# Side-chain replacements in a minibinder against a Fibrobacter methyltransferase

The target is the ubiquinone/menaquinone biosynthesis methyltransferase from Fibrobacter.

Target sequence: MVSPIRKMFDGIAHRYDFLNHALSLFRDVAWRKASCRMLRNKVPPSANLLDLCGGTGDFAKTYAQELEKPKCSVIGDFSYGMLYRSVLKSKESFVVQMDALKTPFPGALFDVILNGFGMRNLPDASLGLDEVKRILKPGGYFVTLEFFAPSNWFSRFFYNVLAPIFIPIVGAFFSGKKEAYEYLVRSVRGFLTIENYVLLAQQKGFEVEEVKACDFGIAYRVLMKKKEESL

Starting binder sequence: MDVEELIKKAKEFGVEASDEDEHNGFEVWFAAESKNWDNIFEFLQFLKEDIMKEGNFFISMEINPEGKYRFYLFKVEE

The predicted pose of the binder on its target:
């Protein structure tokens, strides 16, 4: 018998999947490819990989397609509904329920951590970066693909004009999803700008190696490295 | 492989099986723990190759107050 908690999380999972595709205008596949390509020639063969807040595991799957297959691949998400769908989709990864702020892993376990559209939803992005740093190996890489608060002309136009025009359209055709779409647009405006995210990562001890706009700043991909301790 | 064989196999990896039947509102298929992360990791790799291929499973993991790494396997029906 499915518990009431599982039913609630299953409902959330369906809305989450729609929101990511809708806001990205289905460009998220291309963005994940570009994000993984930033790691070329930087990661060891047979890496330990974590897809943090990984949802259905699309980012981990893209990693395995664009780069050398990982030794160990973990898809971690808080949502049981997302994990349920991920298990049906991927047999190559361990699918693990977790809180991104308090993962069940020892320190310095992963060579690469990926986060696609999860950092914005954490209660505290600063604590999220602390946990990523703890479980990442020295010299390991963290890749963020995310919607940031608009900070250039085009992203301001997109999030302040175009995206709000879609709210009544979503309501007319996808009535159960209008409020979730409104929340998504607000959450992007209320999140960090890309500039402030980079500063926060640097304050946490990450070396930020690349910052690239996706589709003129609708999203960004960020490559950062955990600094090795100097002797 | 049945539960008794899994328990014996877990001991070979230095992992202690648990008899919990429910966790977080889900029916537990198998649960185990160890203080040694490497034992957990190696046993999970064995499970993935030999047992988890035959079905759909997700994992919940925690670190208990005693510092033991504990995991729960949940089987998902199609």
């Amino acid at each position: 018998m499915v518990s009431p908690i599982r039913k609630m999380f299953d409902g959330i999972a369906h809305r989450y999947d729609f929101l990511n595709h809708a806001l990205s205008l289905f460009r998220d596949v291309a963005w994940r490819k570009a994000s993984c390509r930033m790691l070329r020639n930087k990661v060891p063969p047979s890496a330990n990989l974590l897809d943090l807040c990984g949802g259905t595991g699309d980012f981990a799957k893209t990693y395995a397609q664009e780069l050398e297959k990982p030794k160990c691949s973990v898809i971690g998400d808080f949502s049981y509904g997302m994990l349920y769908r991920s298990v049906l989709k991927s047999k190559e990864s361990f699918v693990v329920q977790m809180d991104a702020l308090k993962t069940p892993f020892p320190g310095a376990l992963f060579d690469v951590i990926l986060n696609g559209f999860g950092m914005r939803n954490l209660p505290d992005a600063s604590l999220g970066l602390d946990e990523v740093k703890r479980i990442l190996k020295p010299g390991g890489y963290f890749v963020t693909l995310e919607f940031f608060a608009p900070s250039n002309w085009f992203s301001r136009f997109f999030y302040n004009v175009l995206a709000p025009i879609f709210i009544p359209i979503v309501g007319a055709f996808f009535s159960g999803k209008k409020e979730a779409y409104e929340y998504l647009v607000r959450s992007v405006r209320g999140f960090l700008t890309i500039e402030n995210y980079v500063l926060l990562a640097q304050q946490k001890g990450f070396e930020v190696e690349e910052v690239k706009a996706c589709d003129f700043g609708i999203a960004y991909r960020v490559l950062m490295k955990k600094k090795e301790e100097s002797l | 492989m049945d539960v008794e064989e899994l328990i014996k196999k877990a001991k070979e990896f230095g992992v202690e099986a648990s008899d919990e039947d429910e966790h977080n509102g889900f029916e537990v298929w198998f649960a185990a723990e160890s203080k040694n992360w490497d034992n957990i990791f190696e046993f999970l790799q064995f499970l993935k190759e030999d047992i988890m291929k035959e079905g759909n499973f997700f994992i919940s993991m925690e670190i208990n107050p005693e510092g033991k790494y504990r995991f729960y396997l949940f089987k998902v029906e199609e």

All structures and binding outcomes here are computed predictions, and none has been measured experimentally.

## M61L + E77K

This mutant ranks worse than the starting design, which serves as the initial reference. On binder strand 3, M61 lies against target V96 and P104; the shorter, branched leucine keeps P104 but trades V96 for F105. Binder K77 only grazes target Y84. These contacts do not settle which replacement is responsible.

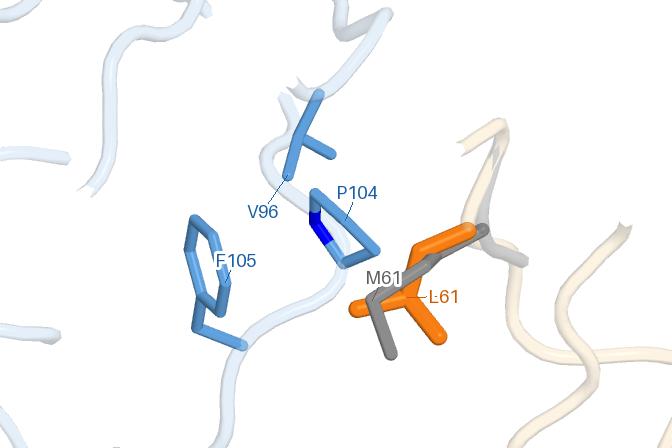
M61L, with the old side chain in gray, the new one in orange and target V96, P104 and F105 in blue. Throughout, dashed lines are the polar contacts of just the one model drawn; the text goes by what most predictions agree on, which may be fewer bonds.

## F26W + E77S

Predicted binding is essentially unchanged, and the starting design remains the reference. Binder loop residue 26 rests on target Y80 as either phenylalanine or tryptophan, so the larger ring finds no additional partner. Binder S77 only brushes target Y84.

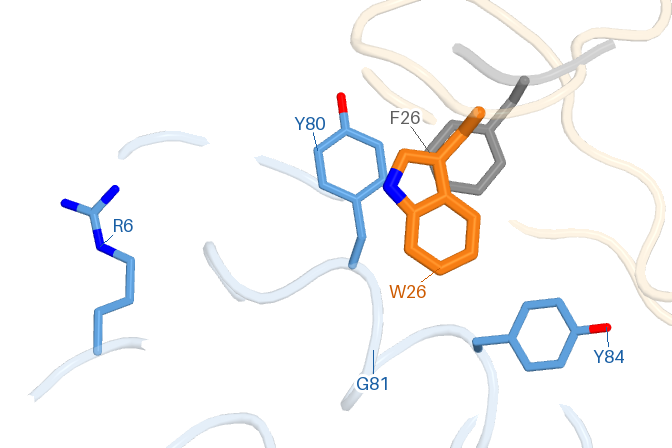
F26W with target R6, Y80, G81 and Y84.

## G25A + F41M + I59A

The mutant is a poorer predicted binder and is set aside. On binder strand 3, A59 keeps the backbone hydrogen bonds to target V95 and Q97 but loses isoleucine's packing against F94 and V96, which may leave that hydrophobic surface poorly covered. In binder helix 2, M41 meets target F94 instead of K71 and C72, while binder A25 scarcely reaches target I5.

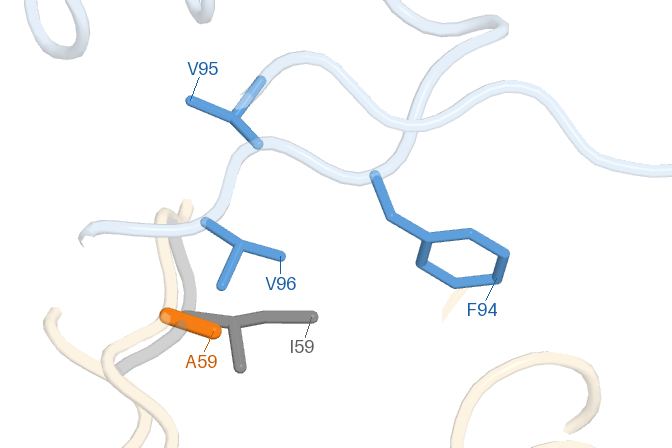
I59A with target F94, V95 and V96.

## A31V + F58L

Predicted affinity increases, and this mutant becomes the reference. On binder strand 3, F58 touches target Y80 and V95; leucine keeps both and adds the target helix residues L83 and V87. A branched aliphatic side chain may fit between helix and strand better than a flat ring. Nearby, binder S60 and M61 gain hydrogen bonds to target Q97. Binder residue 31 makes no lasting target contact in either form, though an indirect contribution is possible.

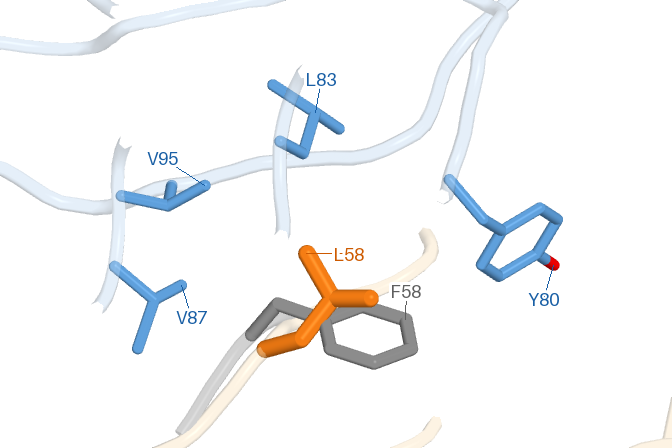
F58L with target Y80, L83, V87 and V95.

## M52Y + K53V + Y69E

Predicted binding is sharply reduced, so the reference stands. On binder strand 4, Y69 lies against target P104 and P106, which glutamate hardly reaches. Aromatic rings stack well on prolines, and a carboxylate is probably a poor substitute. Binder loop residues Y52 and V53 find no stable partner, and nearby G55 loses its backbone hydrogen bond to target K91.

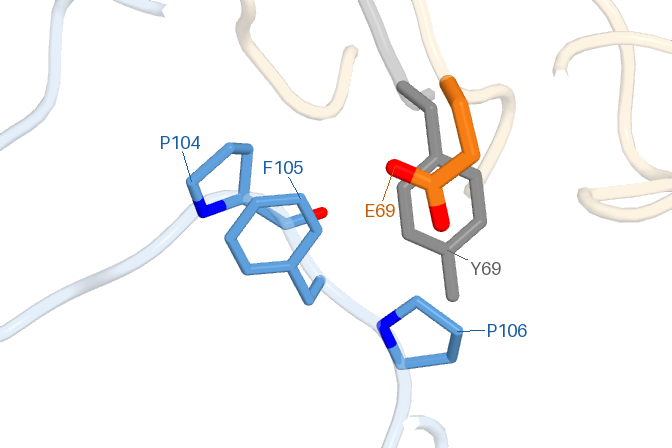
Y69E with target P104, F105 and P106.

## W37N + F41I + I59E

This mutant ranks far worse and is dropped. It cannot be placed reliably on the target, so only the old contacts offer clues. Binder W37 covers target F105, P106 and L109, binder F41 meets target C72, and binder I59 rests on target V96. Polar side chains at 37 and 59 plausibly clash with the nonpolar character of these surfaces.

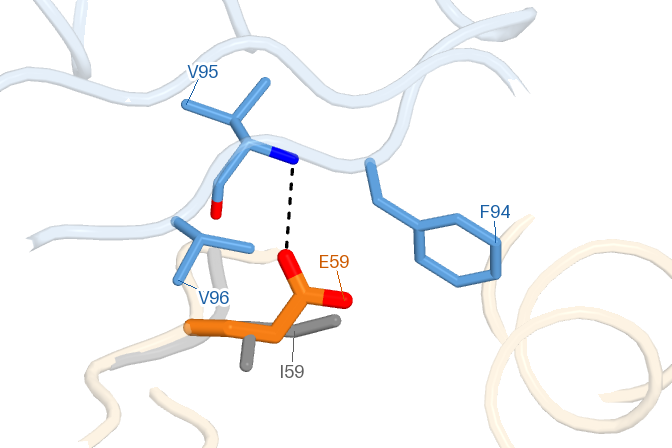
I59E with target F94, V95 and V96.

## F26Y + K48E + M61F

Predicted affinity decreases steeply, and the reference is kept. The modelled complex is too uncertain to read new contacts. In the reference, K48 of binder helix 2 lies along target E92 and F94 and hydrogen-bonds to the E92 backbone, so a glutamate there may be repelled. The other replacements add a hydroxyl near target Y80 and a rigid ring near target V96 and P104, with unknown individual effects.

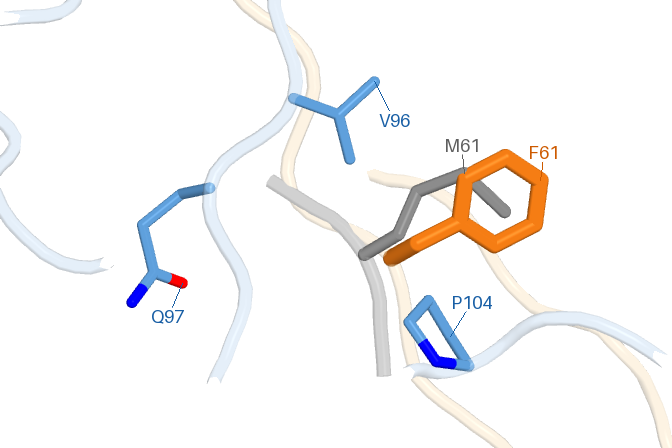
M61F with target V96, Q97 and P104.

## N24D + F26L + I59L

The mutant is a better predicted binder and takes over as the reference. Binder D24 keeps the hydrogen bond to target Y80 and now also presses against it, while binder L26 reaches target P4 and I5 as well as Y80. Binder L59 preserves the strand pairing and covers target F94 alongside V96. Binder S60 also gains a hydrogen bond to target Y80. Closer enclosure of that tyrosine and fuller coverage of the strand may both help.

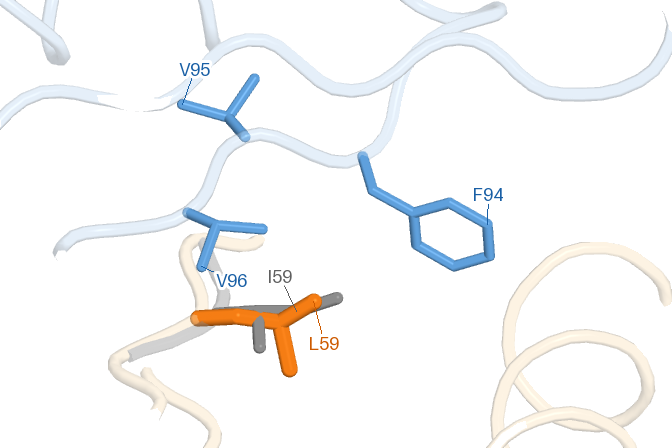
I59L with target F94, V95 and V96.

## E20A + F57Y + L58F

This combination ranks far worse and is not retained. Restoring binder F58 gives up target L83 and V87 while adding I5, and binder D24 and S60 lose their hydrogen bonds to target Y80. The bulkier ring may disturb the arrangement around that tyrosine. Binder residue 57 still only skims target V87, and binder residue 20 remains unengaged.

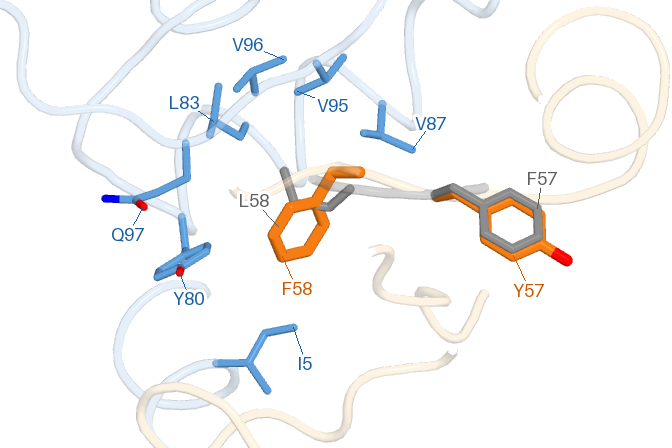
L58F + F57Y with target I5, Y80, L83, V87 and V95.

## N56Y + F57Y + E62N

Predicted binding is improved, making this the new reference. In the binder loop before strand 3, Y56 retains asparagine's contacts with target V87 and L88 and adds K91, whose long aliphatic stem could suit an aromatic ring. The backbone of binder K53 also gains a hydrogen bond to that lysine. Binder Y57 merely brushes target V87 and V95, as binder N62 does target P104. The contacts point to Y56, although its effect is not isolated.

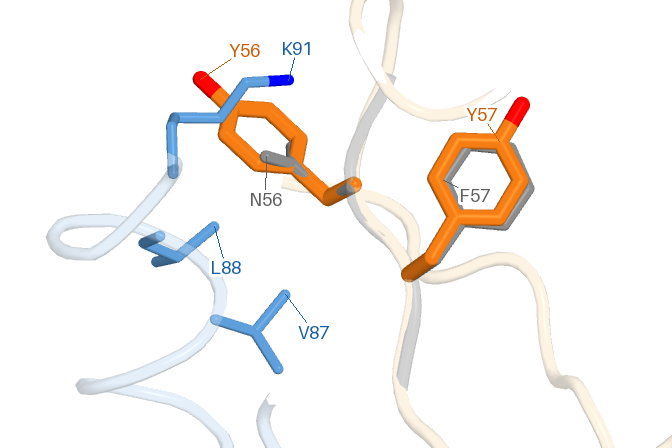
N56Y + F57Y with target V87, L88 and K91.

## Y56W + L59Y + M61A

The mutant ranks about level with the reference, which stays in place. Binder W56 and Y59 keep their predecessors' partners, suggesting room for large rings at both sites. Binder A61 loses target V96 but holds P104 and the backbone hydrogen bond to Q97. Gains and losses could be offsetting each other.

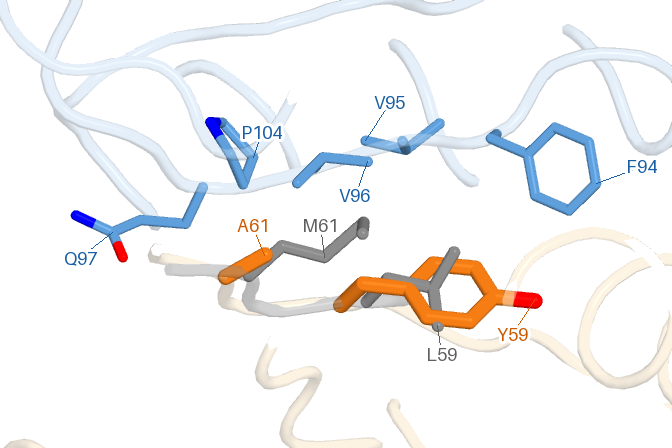
L59Y + M61A with target F94, V96, Q97 and P104.

## L58F + L59D

Predicted affinity decreases greatly, and neither replacement is kept. Binder D59 loses both the packing against target F94 and V96 and the backbone pairing with V95 and Q97. Binder F58 retains only a glancing contact with target V95, and binder D24 lets go of target Y80. The cost of burying a charge, perhaps compounded by the neighbouring ring, may unseat the strand.

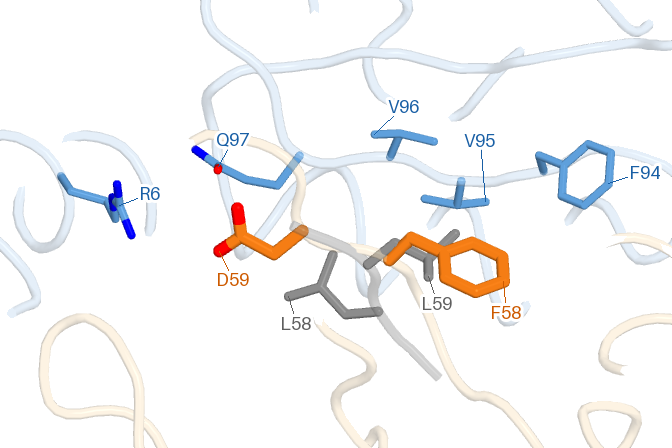
L58F + L59D with target F94, V95, V96 and Q97, the old binder superposed on the new pose.

## G55D + Y56P + E78Q

Predicted binding is reduced, leaving the reference as it is. Binder P56 keeps target L88 but loses V87 and K91, and binder residues 53 and 55 no longer hydrogen-bond to that lysine. Removing glycine and adding proline both restrict the backbone, which may reshape the loop. At the binder's C terminus, Q78 settles against target L88.

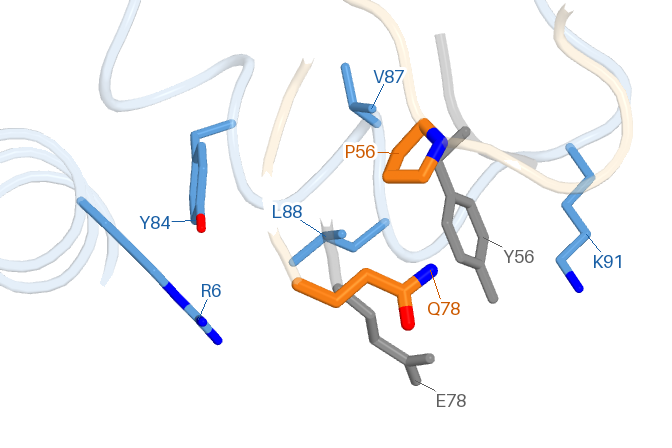
Y56P + E78Q with target Y84, V87, L88 and K91.

## Y56R + L58A + L59I

This is a much poorer predicted binder and is discarded. Binder A58 loses target Y80 and L83 and hardly reaches V87 and V95. Binder R56 gives up target K91, a like charge, and binder I59 gives up target F94. The backbone pairing at 59 survives, suggesting that it needs the support of side-chain packing.

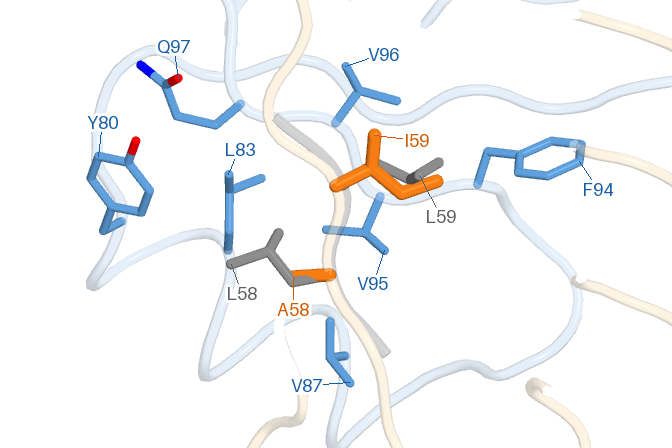
L59I + L58A with target Y80, L83, V87, F94, V95 and V96.

## K48S + S60Q + Y69I

The mutant ranks far worse and is not carried forward. No dependable binding arrangement emerges, so any explanation rests on the reference. Serine is probably too short to span target E92 and F94 as binder K48 does. Glutamine may crowd the spot where binder S60 bridges target Y80 and Q97, and Y69I removes the ring lying on target P104, F105 and P106.

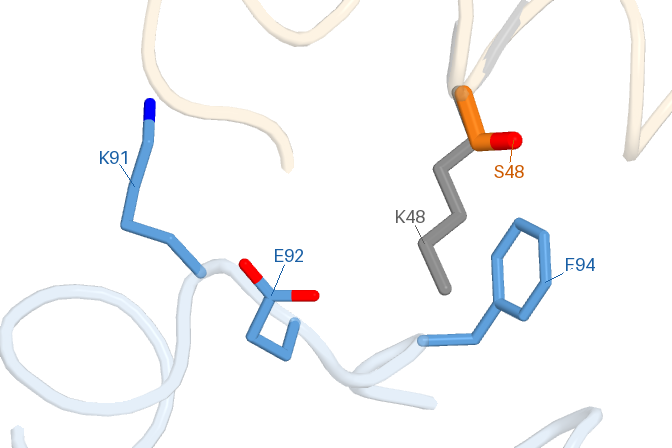
K48S with target K91, E92 and F94, the mutant superposed on the reference pose.

## G25Q + Y69F

Predicted binding is about the same, and the reference is retained. Binder F69 covers target P104, F105 and P106 just as tyrosine does, suggesting that the ring matters more than its hydroxyl. Binder loop residue 25 has no persistent target contact before or after.

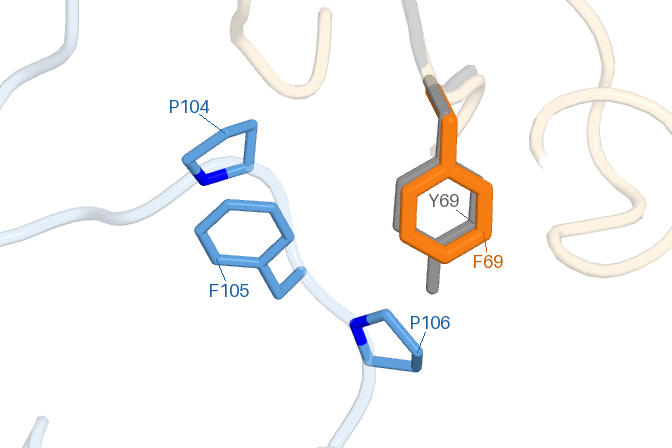
Y69F with target P104, F105 and P106.

## N24D + F26L + A31V + N56Y + F57Y + F58L + I59L + E62N

The best design carries these replacements and ranks far better than the start, with a confidently predicted interface.

Final binder sequence: MDVEELIKKAKEFGVEASDEDEHDGLEVWFVAESKNWDNIFEFLQFLKEDIMKEGYYLLSMNINPEGKYRFYLFKVEE

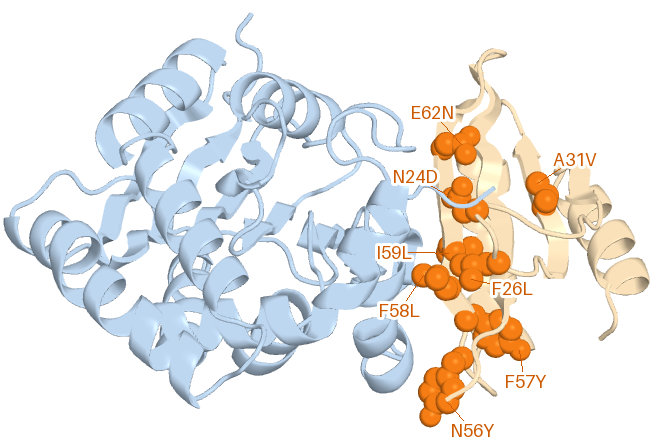
The final complex, with the target in pale blue, the binder in pale orange and side chains that differ from the start as orange spheres.

The predictions favor a binder whose strand 3 pairs with target V95 and Q97 through the backbone of residues 59 and 61, supported by hydrophobic side chains. Leucine is the preferred residue tried at binder 58, facing target Y80, L83, V87 and V95. Binder 59 suits leucine, and apparently tolerates tyrosine, over target F94 and V96.

Around this strand, the favored design has an aromatic at binder 56 against target V87, L88 and K91, with the preceding loop offering backbone hydrogen bonds to the lysine. Small polar binder residues D24 and S60 hydrogen-bond to target Y80, with binder L26 alongside. Binder W37 and an aromatic at 69 cover the target's P104–P106 loop, and binder K48 reaches target E92 and F94.

The predictions disfavor acidic residues at binder 48, 59 and 69, alanine at 58 or 59, phenylalanine at 58, and a stiffened loop at 55 and 56. Because every mutant combines replacements, each of these single-position preferences is an inference.